# Mutating a minibinder against Helicobacter isochorismatase

The target is isochorismatase from Helicobacter.

Target sequence: MRSILKTKRTLFVCVDVQEKIIEHMAYKDKVIKNTNILLESATQLGIPTLVTEQYPKGLGKTHSTITIPKNARVLEKTSFGIFGDEKIASFIAQSKAKTLIFFGIETHICVLQSIIEARNLGYECLLAADACSSRDEQSHQLALNFFNTQGVVMLPTESILFRILGDCKHSSFKAISALIK

Starting minibinder sequence: MRLTPEEVAERIKRTGRRSDYFALFRIARENPDDPRIRRIVEVVVELAKKSGSKSALWQARLLARGILGED

The predicted pose of the binder on its target:
Amino acid sequence: MRSILKTKRTLFVCVDVQEKIIEHMAYKDKVIKNTNILLESATQLGIPTLVTEQYPKGLGKTHSTITIPKNARVLEKTSFGIFGDEKIASFIAQSKAKTLIFFGIETHICVLQSIIEARNLGYECLLAADACSSRDEQSHQLALNFFNTQGVVMLPTESILFRILGDCKHSSFKAISALIK
Amino acid sequence: MRLTPEEVAERIKRTGRRSDYFALFRIARENPDDPRIRRIVEVVVELAKKSGSKSALWQARLLARGILGED
Repeated sequence: MRSILKTKRTLFVCVDVQEKIIEHMAYKDKVIKNTNILLESATQLGIPTLVTEQYPKGLGKTHSTITIPKNARVLEKTSFGIFGDEKIASFIAQSKAKTLIFFGIETHICVLQSIIEARNLGYECLLAADACSSRDEQSHQLALNFFNTQGVVMLPTESILFRILGDCKHSSFKAISALIK
Repeated sequence: MRLTPEEVAERIKRTGRRSDYFALFRIARENPDDPRIRRIVEVVVELAKKSGSKSALWQARLLARGILGED
């Protein structure tokens, strides 16, 4: 494991932060805040981003308070895990990413299944754990415990972003620090 | 404990299971410069395309785009 996270082969994956789902999350406000920090940071750092939406006809689009980067790809799915959808799986494969950074909802359903699938496909997976939630806090914590038993890297949003920056002399340091403060 | 690329390819040929396609994808990503593994992927993709199965075609496209660099 490297102390600094290289972004050349990194993809941010925002999972199902949608209008009708987010309202019921145990950590609703924290997920919204940290998702926006991650997505704005992806813009500042030039990191490609995938945003998924579970059955948005019924569950709504990505929540209106989430600012989706202009270069982000928004894709729909009906599968819980993101690799159950052909367009999503093809986009990720064509991105040439080696590392996927996951955040979103629900920690124990769509996020969990997506990480299992991604690891089976050979991707390195990181979870921005403070940008994830479930309806029930216990379900969220059980999913985090599962990830821990599997050796999935779970970090605060700030830790992930500072591993990407690596040095306070990084050209994006001031902008990203201002988002986190 | 892992199956060899040849063993995975044989499983795909006999069963066509999604998990075996995922295993081959992982092996190929872990060995990007191995021409033998790349050839195995090429054979699996061609067999899946000829099978007429929608599921096999889906998996073939994943391998083709992610491993072989196809559009």

Every structure and every verdict on binding here comes from computation, not experiment.

## R26→W and L62→F

The first variant combines R26→W in the binder's helix 2 with L62→F in helix 4, and is predicted to strengthen binding greatly. The starting design has no reliable placement on the target, whereas this one settles into a defined site.

W26 lies against target K98, G122 and Y123 and hydrogen-bonds to the backbone of L121. F62 rests on target F83, A93, L121 and Y123. Broad aromatic rings plausibly suit this largely nonpolar surface, though their separate contributions are unknown. This variant becomes the working design.

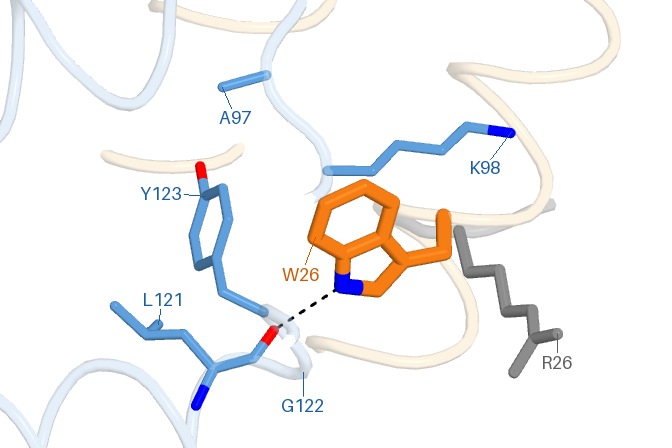
R26→W beside target A97, K98, L121, G122 and Y123, with the old side chain gray, the new one orange and target residues blue. These views use one predicted model apiece and draw its polar contacts as dashes; the text counts only contacts that most of the models share.

## F25→W

Enlarging F25 to W in helix 2 is predicted to weaken binding severely. F25 only grazes target A93 and Y123, yet with W there the binder has no dependable pose. The larger ring may crowd the interface or disturb the binder's own packing. F25 stays.

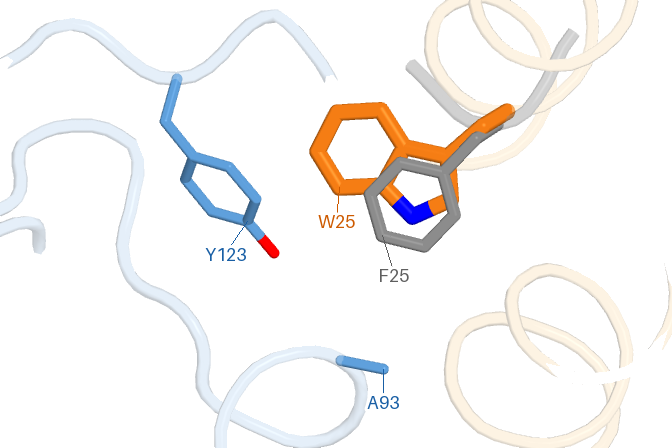
F25→W near target A93 and Y123.

## R18→H and D71→F

A large predicted loss of binding follows R18→H in helix 2 together with D71→F at the binder's C-terminus. R18 just brushes target N120, and D71 just brushes Q94. Such faint contacts do not explain why the variant can no longer be placed with confidence. Neither mutation is kept.

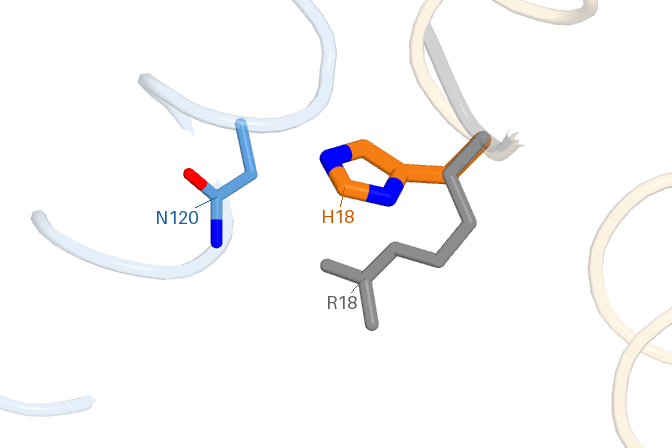
R18→H near target N120.

## W26→R and R65→H

This variant pairs the reversion W26→R with R65→H in helix 4, and is predicted to weaken binding sharply. No convincing pose remains.

In the working design, W26 covers target K98, G122 and Y123, while R65 forms a salt bridge with target E86 and leans on S90. R lacks the broad ring of W, and H is shorter than R and usually uncharged. Either change could matter, and both are dropped.

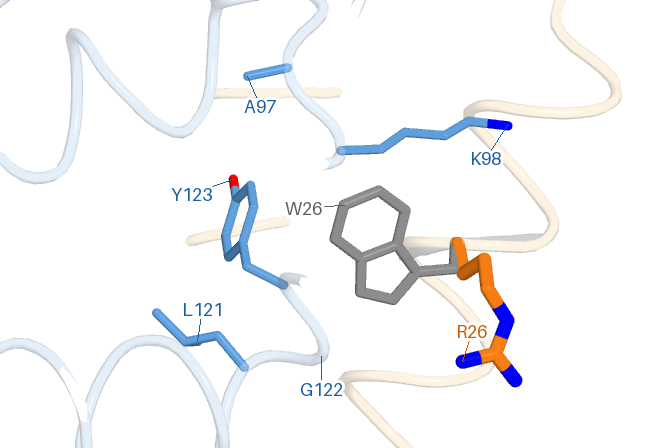
W26→R beside target A97, K98, L121, G122 and Y123.

## R29→K and E30→N

Making R29→K and E30→N together in helix 2 is predicted to weaken binding greatly, and leaves the pose uncertain. Despite lying near the positive target R9, binder R29 hydrogen-bonds to the backbone of target S95, K96 and A97 and packs against K96. E30 has no consistent contact at this stage.

K keeps the charge but lacks the flat, branched guanidinium group that can reach several backbone carbonyls at once. That is a plausible cause, although E30→N may contribute. The working design is unchanged.

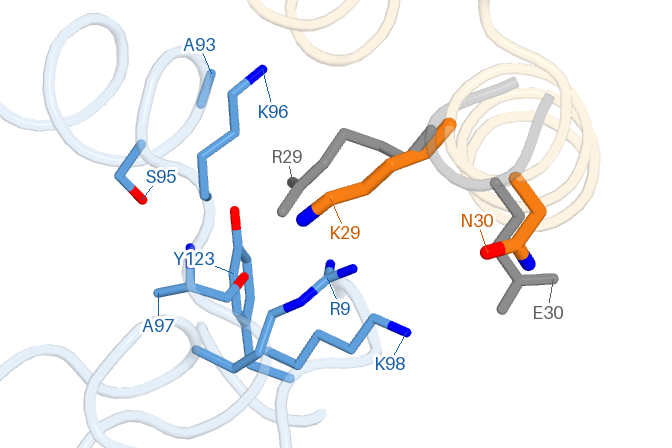
R29→K and E30→N near target R9, S95, K96, A97 and Y123.

## R29→H and R65→K

With R29→H and R65→K, predicted binding is much weaker and the binder has no trustworthy placement. H is probably too short to reproduce the bonds from R29 to the target's S95–A97 backbone. K could in principle still pair with target E86, as R65 does, but the paired mutations leave that unresolved. Both original residues remain.

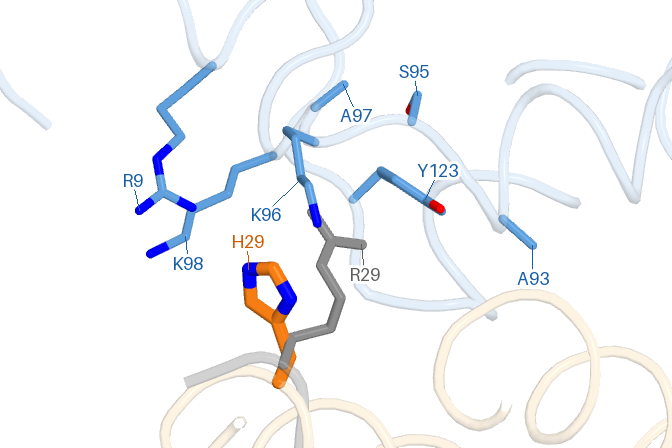
R29→H near target R9, S95, K96, A97 and Y123.

## R65→L

On its own, R65→L is predicted to weaken binding. L65 still touches target S90 and adds Q94, and binder R61 gains a hydrogen bond to S90, but position 65 no longer engages target E86. The new contacts apparently do not make up for that loss, so R65 is retained.

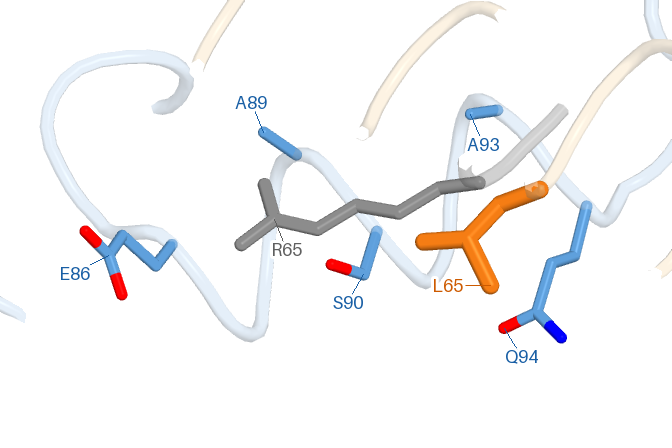
R65→L beside target E86, A89, S90, A93 and Q94.

## R29→S and F62→L

Combining R29→S with the reversion F62→L is predicted to weaken binding drastically, with no reliable pose left. S has little of the reach that takes R29 to the target's S95–A97 loop, and L offers less surface than F62 to target F83, A93, L121 and Y123. The loss cannot be assigned to either, and the variant is set aside.

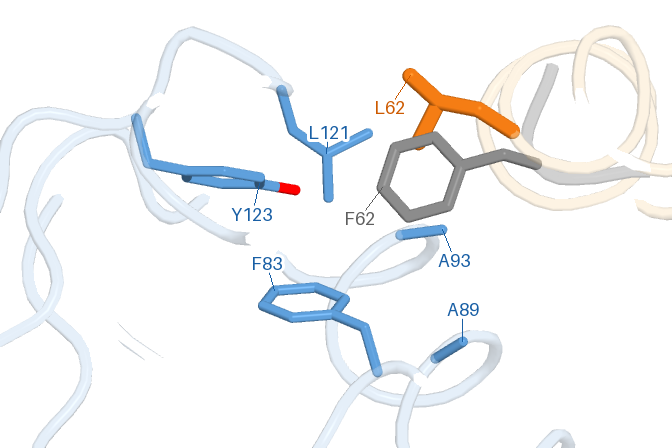
F62→L among target F83, A89, A93, L121 and Y123.

## F62→I

The single mutation F62→I is predicted to weaken binding greatly. The binder loses its defined position even though I is also hydrophobic. This suggests that shape matters: a compact, β-branched side chain probably cannot span target F83, A93, L121 and Y123 as a flat ring does. F62 stays.

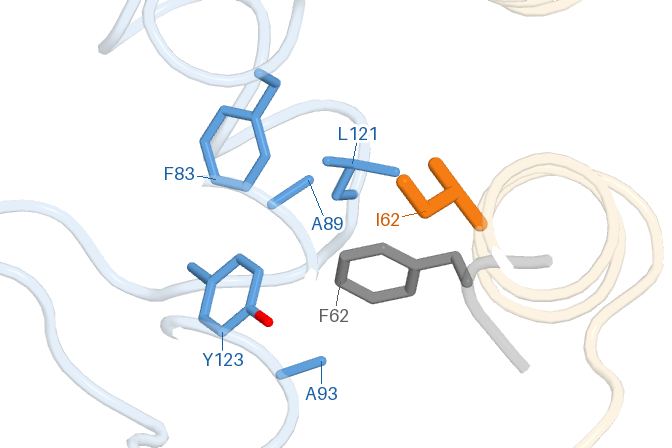
F62→I among target F83, A89, A93, L121 and Y123.

## F22→Y

In helix 2, F22→Y leaves predicted binding essentially unchanged. Both rings sit against target N120 and L121, and the added hydroxyl finds no hydrogen-bond partner on the target. The working design keeps F22 for now.

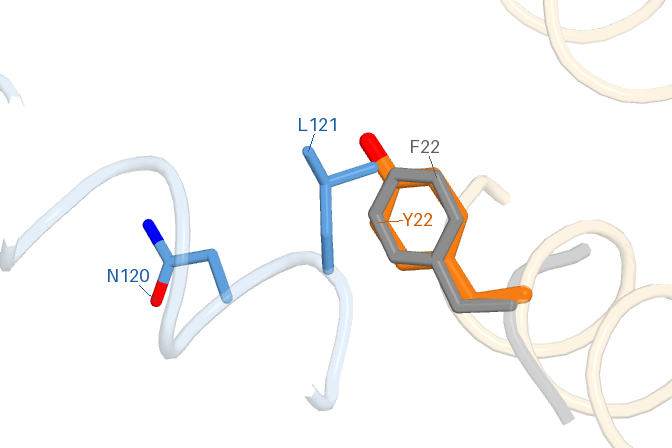
F22→Y beside target N120 and L121.

## F22→M

At the same position, F22→M is predicted to strengthen binding. M22 keeps the packing against target L121 and gives up that against N120, so the contacts alone do not account for the gain. A slender, flexible side chain may fit around L121 more comfortably than the rigid ring of F or Y. M22 joins the working design.

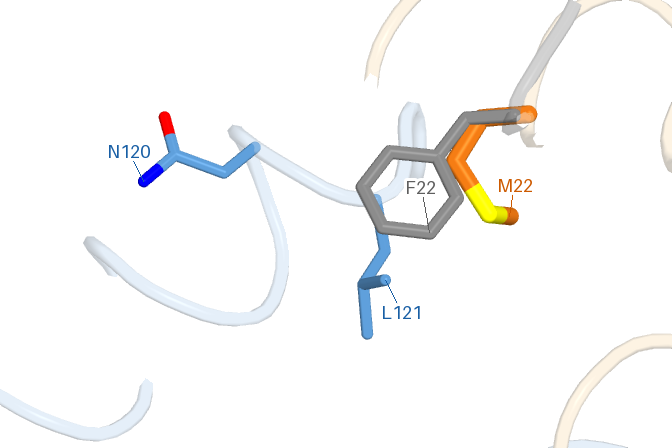
F22→M beside target N120 and L121.

## F62→T

Predicted binding falls steeply with F62→T. T62 hydrogen-bonds to target S90 and touches S90, A93 and Q94, but no longer reaches F83, L121 or Y123.

The whole binder shifts. Its W58 moves from target L121 to D85 and E86, and its R61 and R65 lose their salt bridges with E86, while R29 picks up a backbone hydrogen bond to target A93. Taken with F62→I, this suggests that the ring at 62 holds helix 4 in register. The mutation is discarded.

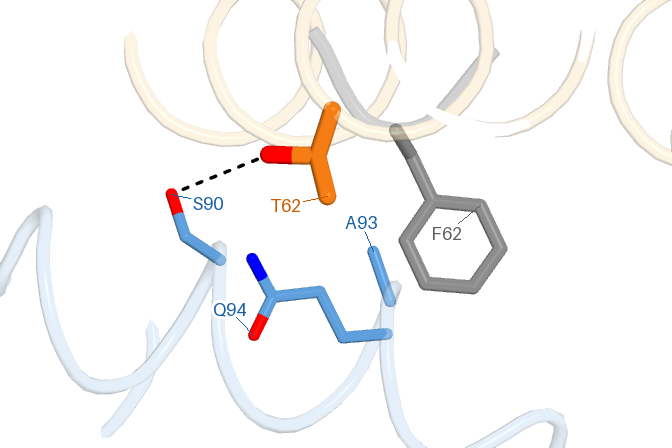
F62→T beside target S90, A93 and Q94, with the old binder laid onto the new pose.

## R65→F

R65→F is predicted to make little difference to binding. The salt bridge disappears, but F65 lies against target E86 as well as S90, and binder F62 gains contact with target A89.

The charge at 65 therefore seems dispensable. R and F both reach E86 whereas L does not, which may explain why L fares worse. With no clear gain, R65 remains.

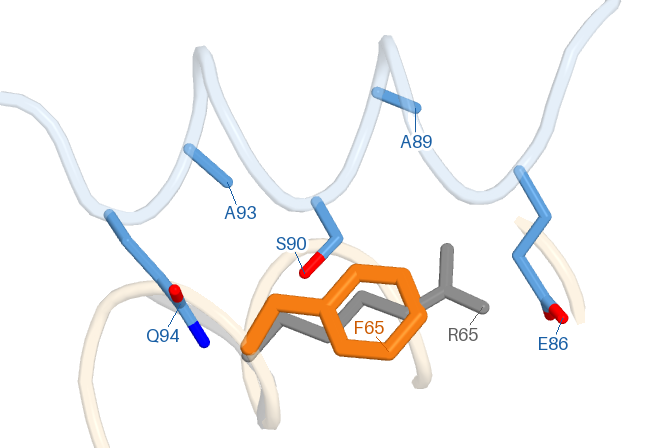
R65→F beside target E86, A89, S90, A93 and Q94.

## R29→N and E30→F

The pair R29→N and E30→F is predicted to weaken binding severely, leaving no credible pose. N can donate hydrogen bonds but is probably too short to replace R29 at the target's S95–A97 backbone. In the current working design, E30 also forms a salt bridge with target R9, which F cannot make. Either loss could be responsible, and neither mutation is carried forward.

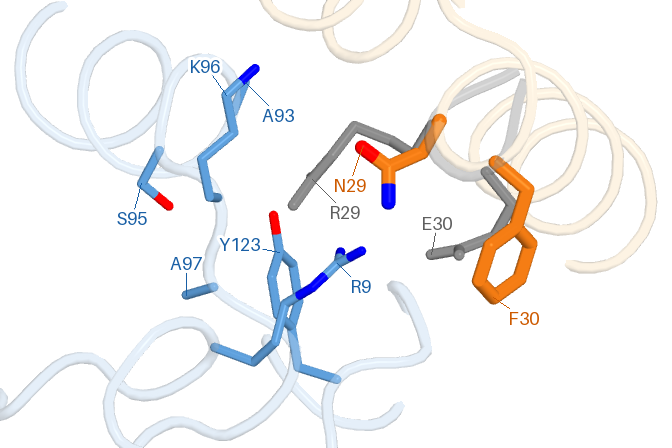
R29→N and E30→F near target R9, S95, K96, A97 and Y123.

## A56→S and W58→F

Together, A56→S in a binder loop and W58→F in helix 4 are predicted to strengthen binding. Position 56 makes no consistent target contact as either A or S. W58 packs against target L121, whereas F58 reaches F83 and A89 as well.

The smaller ring may nestle further into the nonpolar patch it shares with F62, although an indirect effect of S56 cannot be excluded. Both mutations enter the working design.

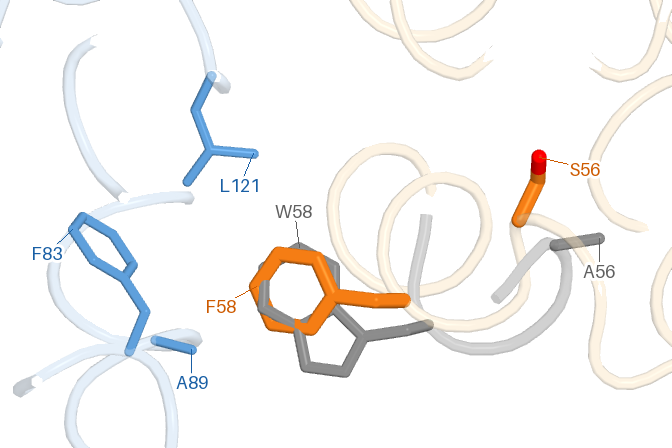
W58→F and A56→S, with target F83, A89 and L121.

## R18→Q and G69→D

R18→Q in helix 2, made with G69→D in the binder's tail, is predicted to weaken binding greatly, and the pose becomes uncertain. R18 now has no consistent target contact and G69 only skims target Q94, so the contacts offer little explanation. G permits backbone angles that other residues find costly, which might matter here. Both mutations are dropped.

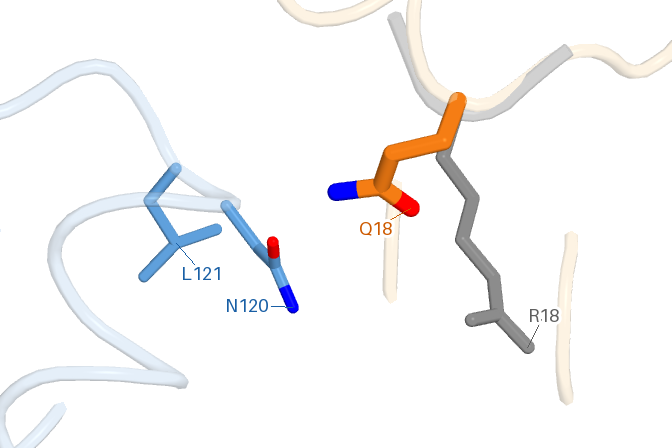
R18→Q near target N120 and L121.

## W26→R and R65→L

A variant carrying W26→R and R65→L is predicted to weaken binding by a wide margin. R26 touches target L121 and G122 but loses K98, Y123 and the backbone hydrogen bond. L65 leaves target E86, resting on S90 and Q94 and making a backbone hydrogen bond with K96.

The binder slides, pulling its R29 away from target S95 and K96. Binder R18 gains a salt bridge to target E117 and a hydrogen bond to the F83 backbone, and M22 also meets E117, apparently without compensating. R65→L alone cost less in an earlier design, which suggests that losing W26 adds to the damage. The working design stands.

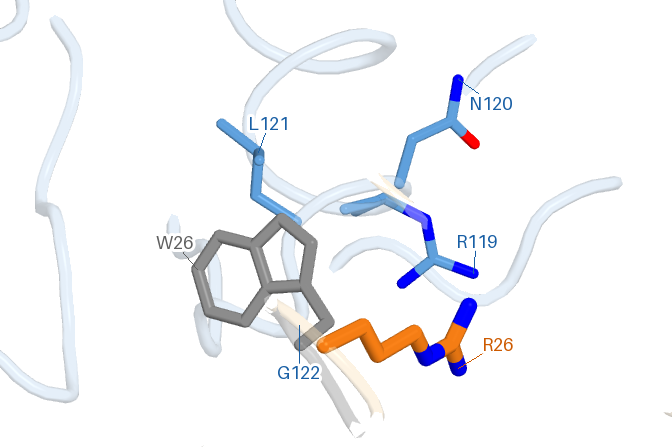
W26→R beside target R119, N120, L121 and G122, with the old binder laid onto the new pose.

## Q59→R and E70→D

With Q59→R in helix 4 and E70→D in the tail, predicted binding weakens. R59 packs against target L121, which Q59 hardly reaches, while D70 only brushes target Q94, as E70 does. The contacts give no clear reason, though a positive charge may be unwelcome beside the nonpolar L121. Neither mutation is kept.

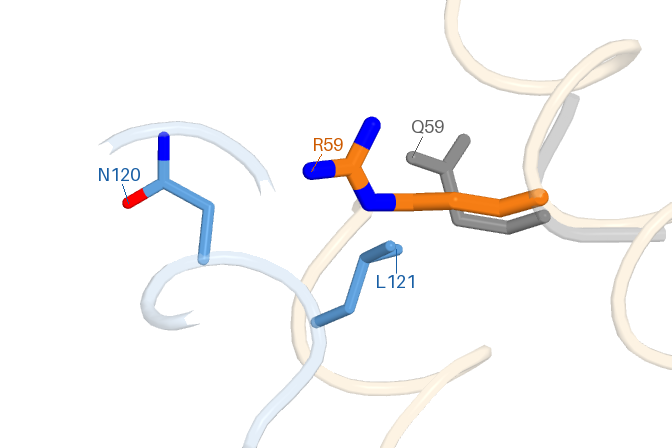
Q59→R beside target N120 and L121.

## The final design

The best design carries F22→M, R26→W, A56→S, W58→F and L62→F. Its modelled interface is confident, and it is predicted to bind far more strongly than the starting design.

Final sequence: MRLTPEEVAERIKRTGRRSDYMALFWIARENPDDPRIRRIVEVVVELAKKSGSKSSLFQARFLARGILGED

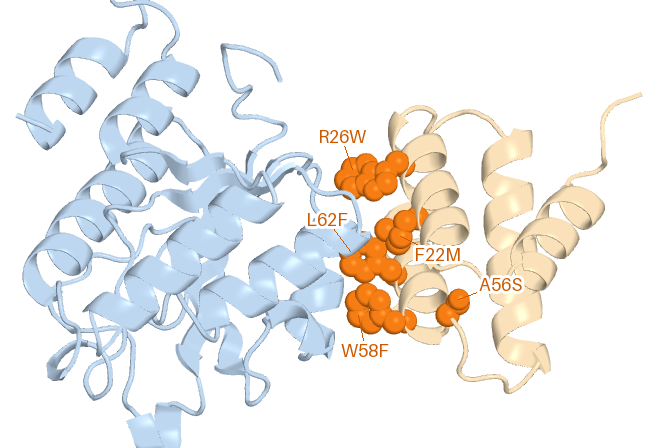
The final complex, with the target pale blue, the binder pale orange and side chains that differ from the start as orange spheres.

## What this target wants from a binder

The predictions favor nonpolar side chains of the right shape around target F83, A89, I92, A93, L121 and Y123. Binder F62 is the clearest requirement, since both I and T cause large losses. Beside it, F58 is favored over W, at least alongside S56, and a flexible M22 suits L121 better than a ring does. W26 extends the interface over target K98, G122 and Y123 while hydrogen-bonding to the L121 backbone.

At the polar edges, the predictions favor R29 against the target's S95–A97 backbone, with E30 pairing with target R9. Every replacement of R29 fares badly, though each comes with a second mutation. Binder R61 and R65 pair with target E86, and position 65 accepts F about as well as R.

The changes to avoid are a small, β-branched residue at 62, W at 25 and L at 65, and probably any replacement of W26 or R29. Paired mutations involving R18 or the binder's tail also fare poorly, so a faint contact does not guarantee that a position is free to change.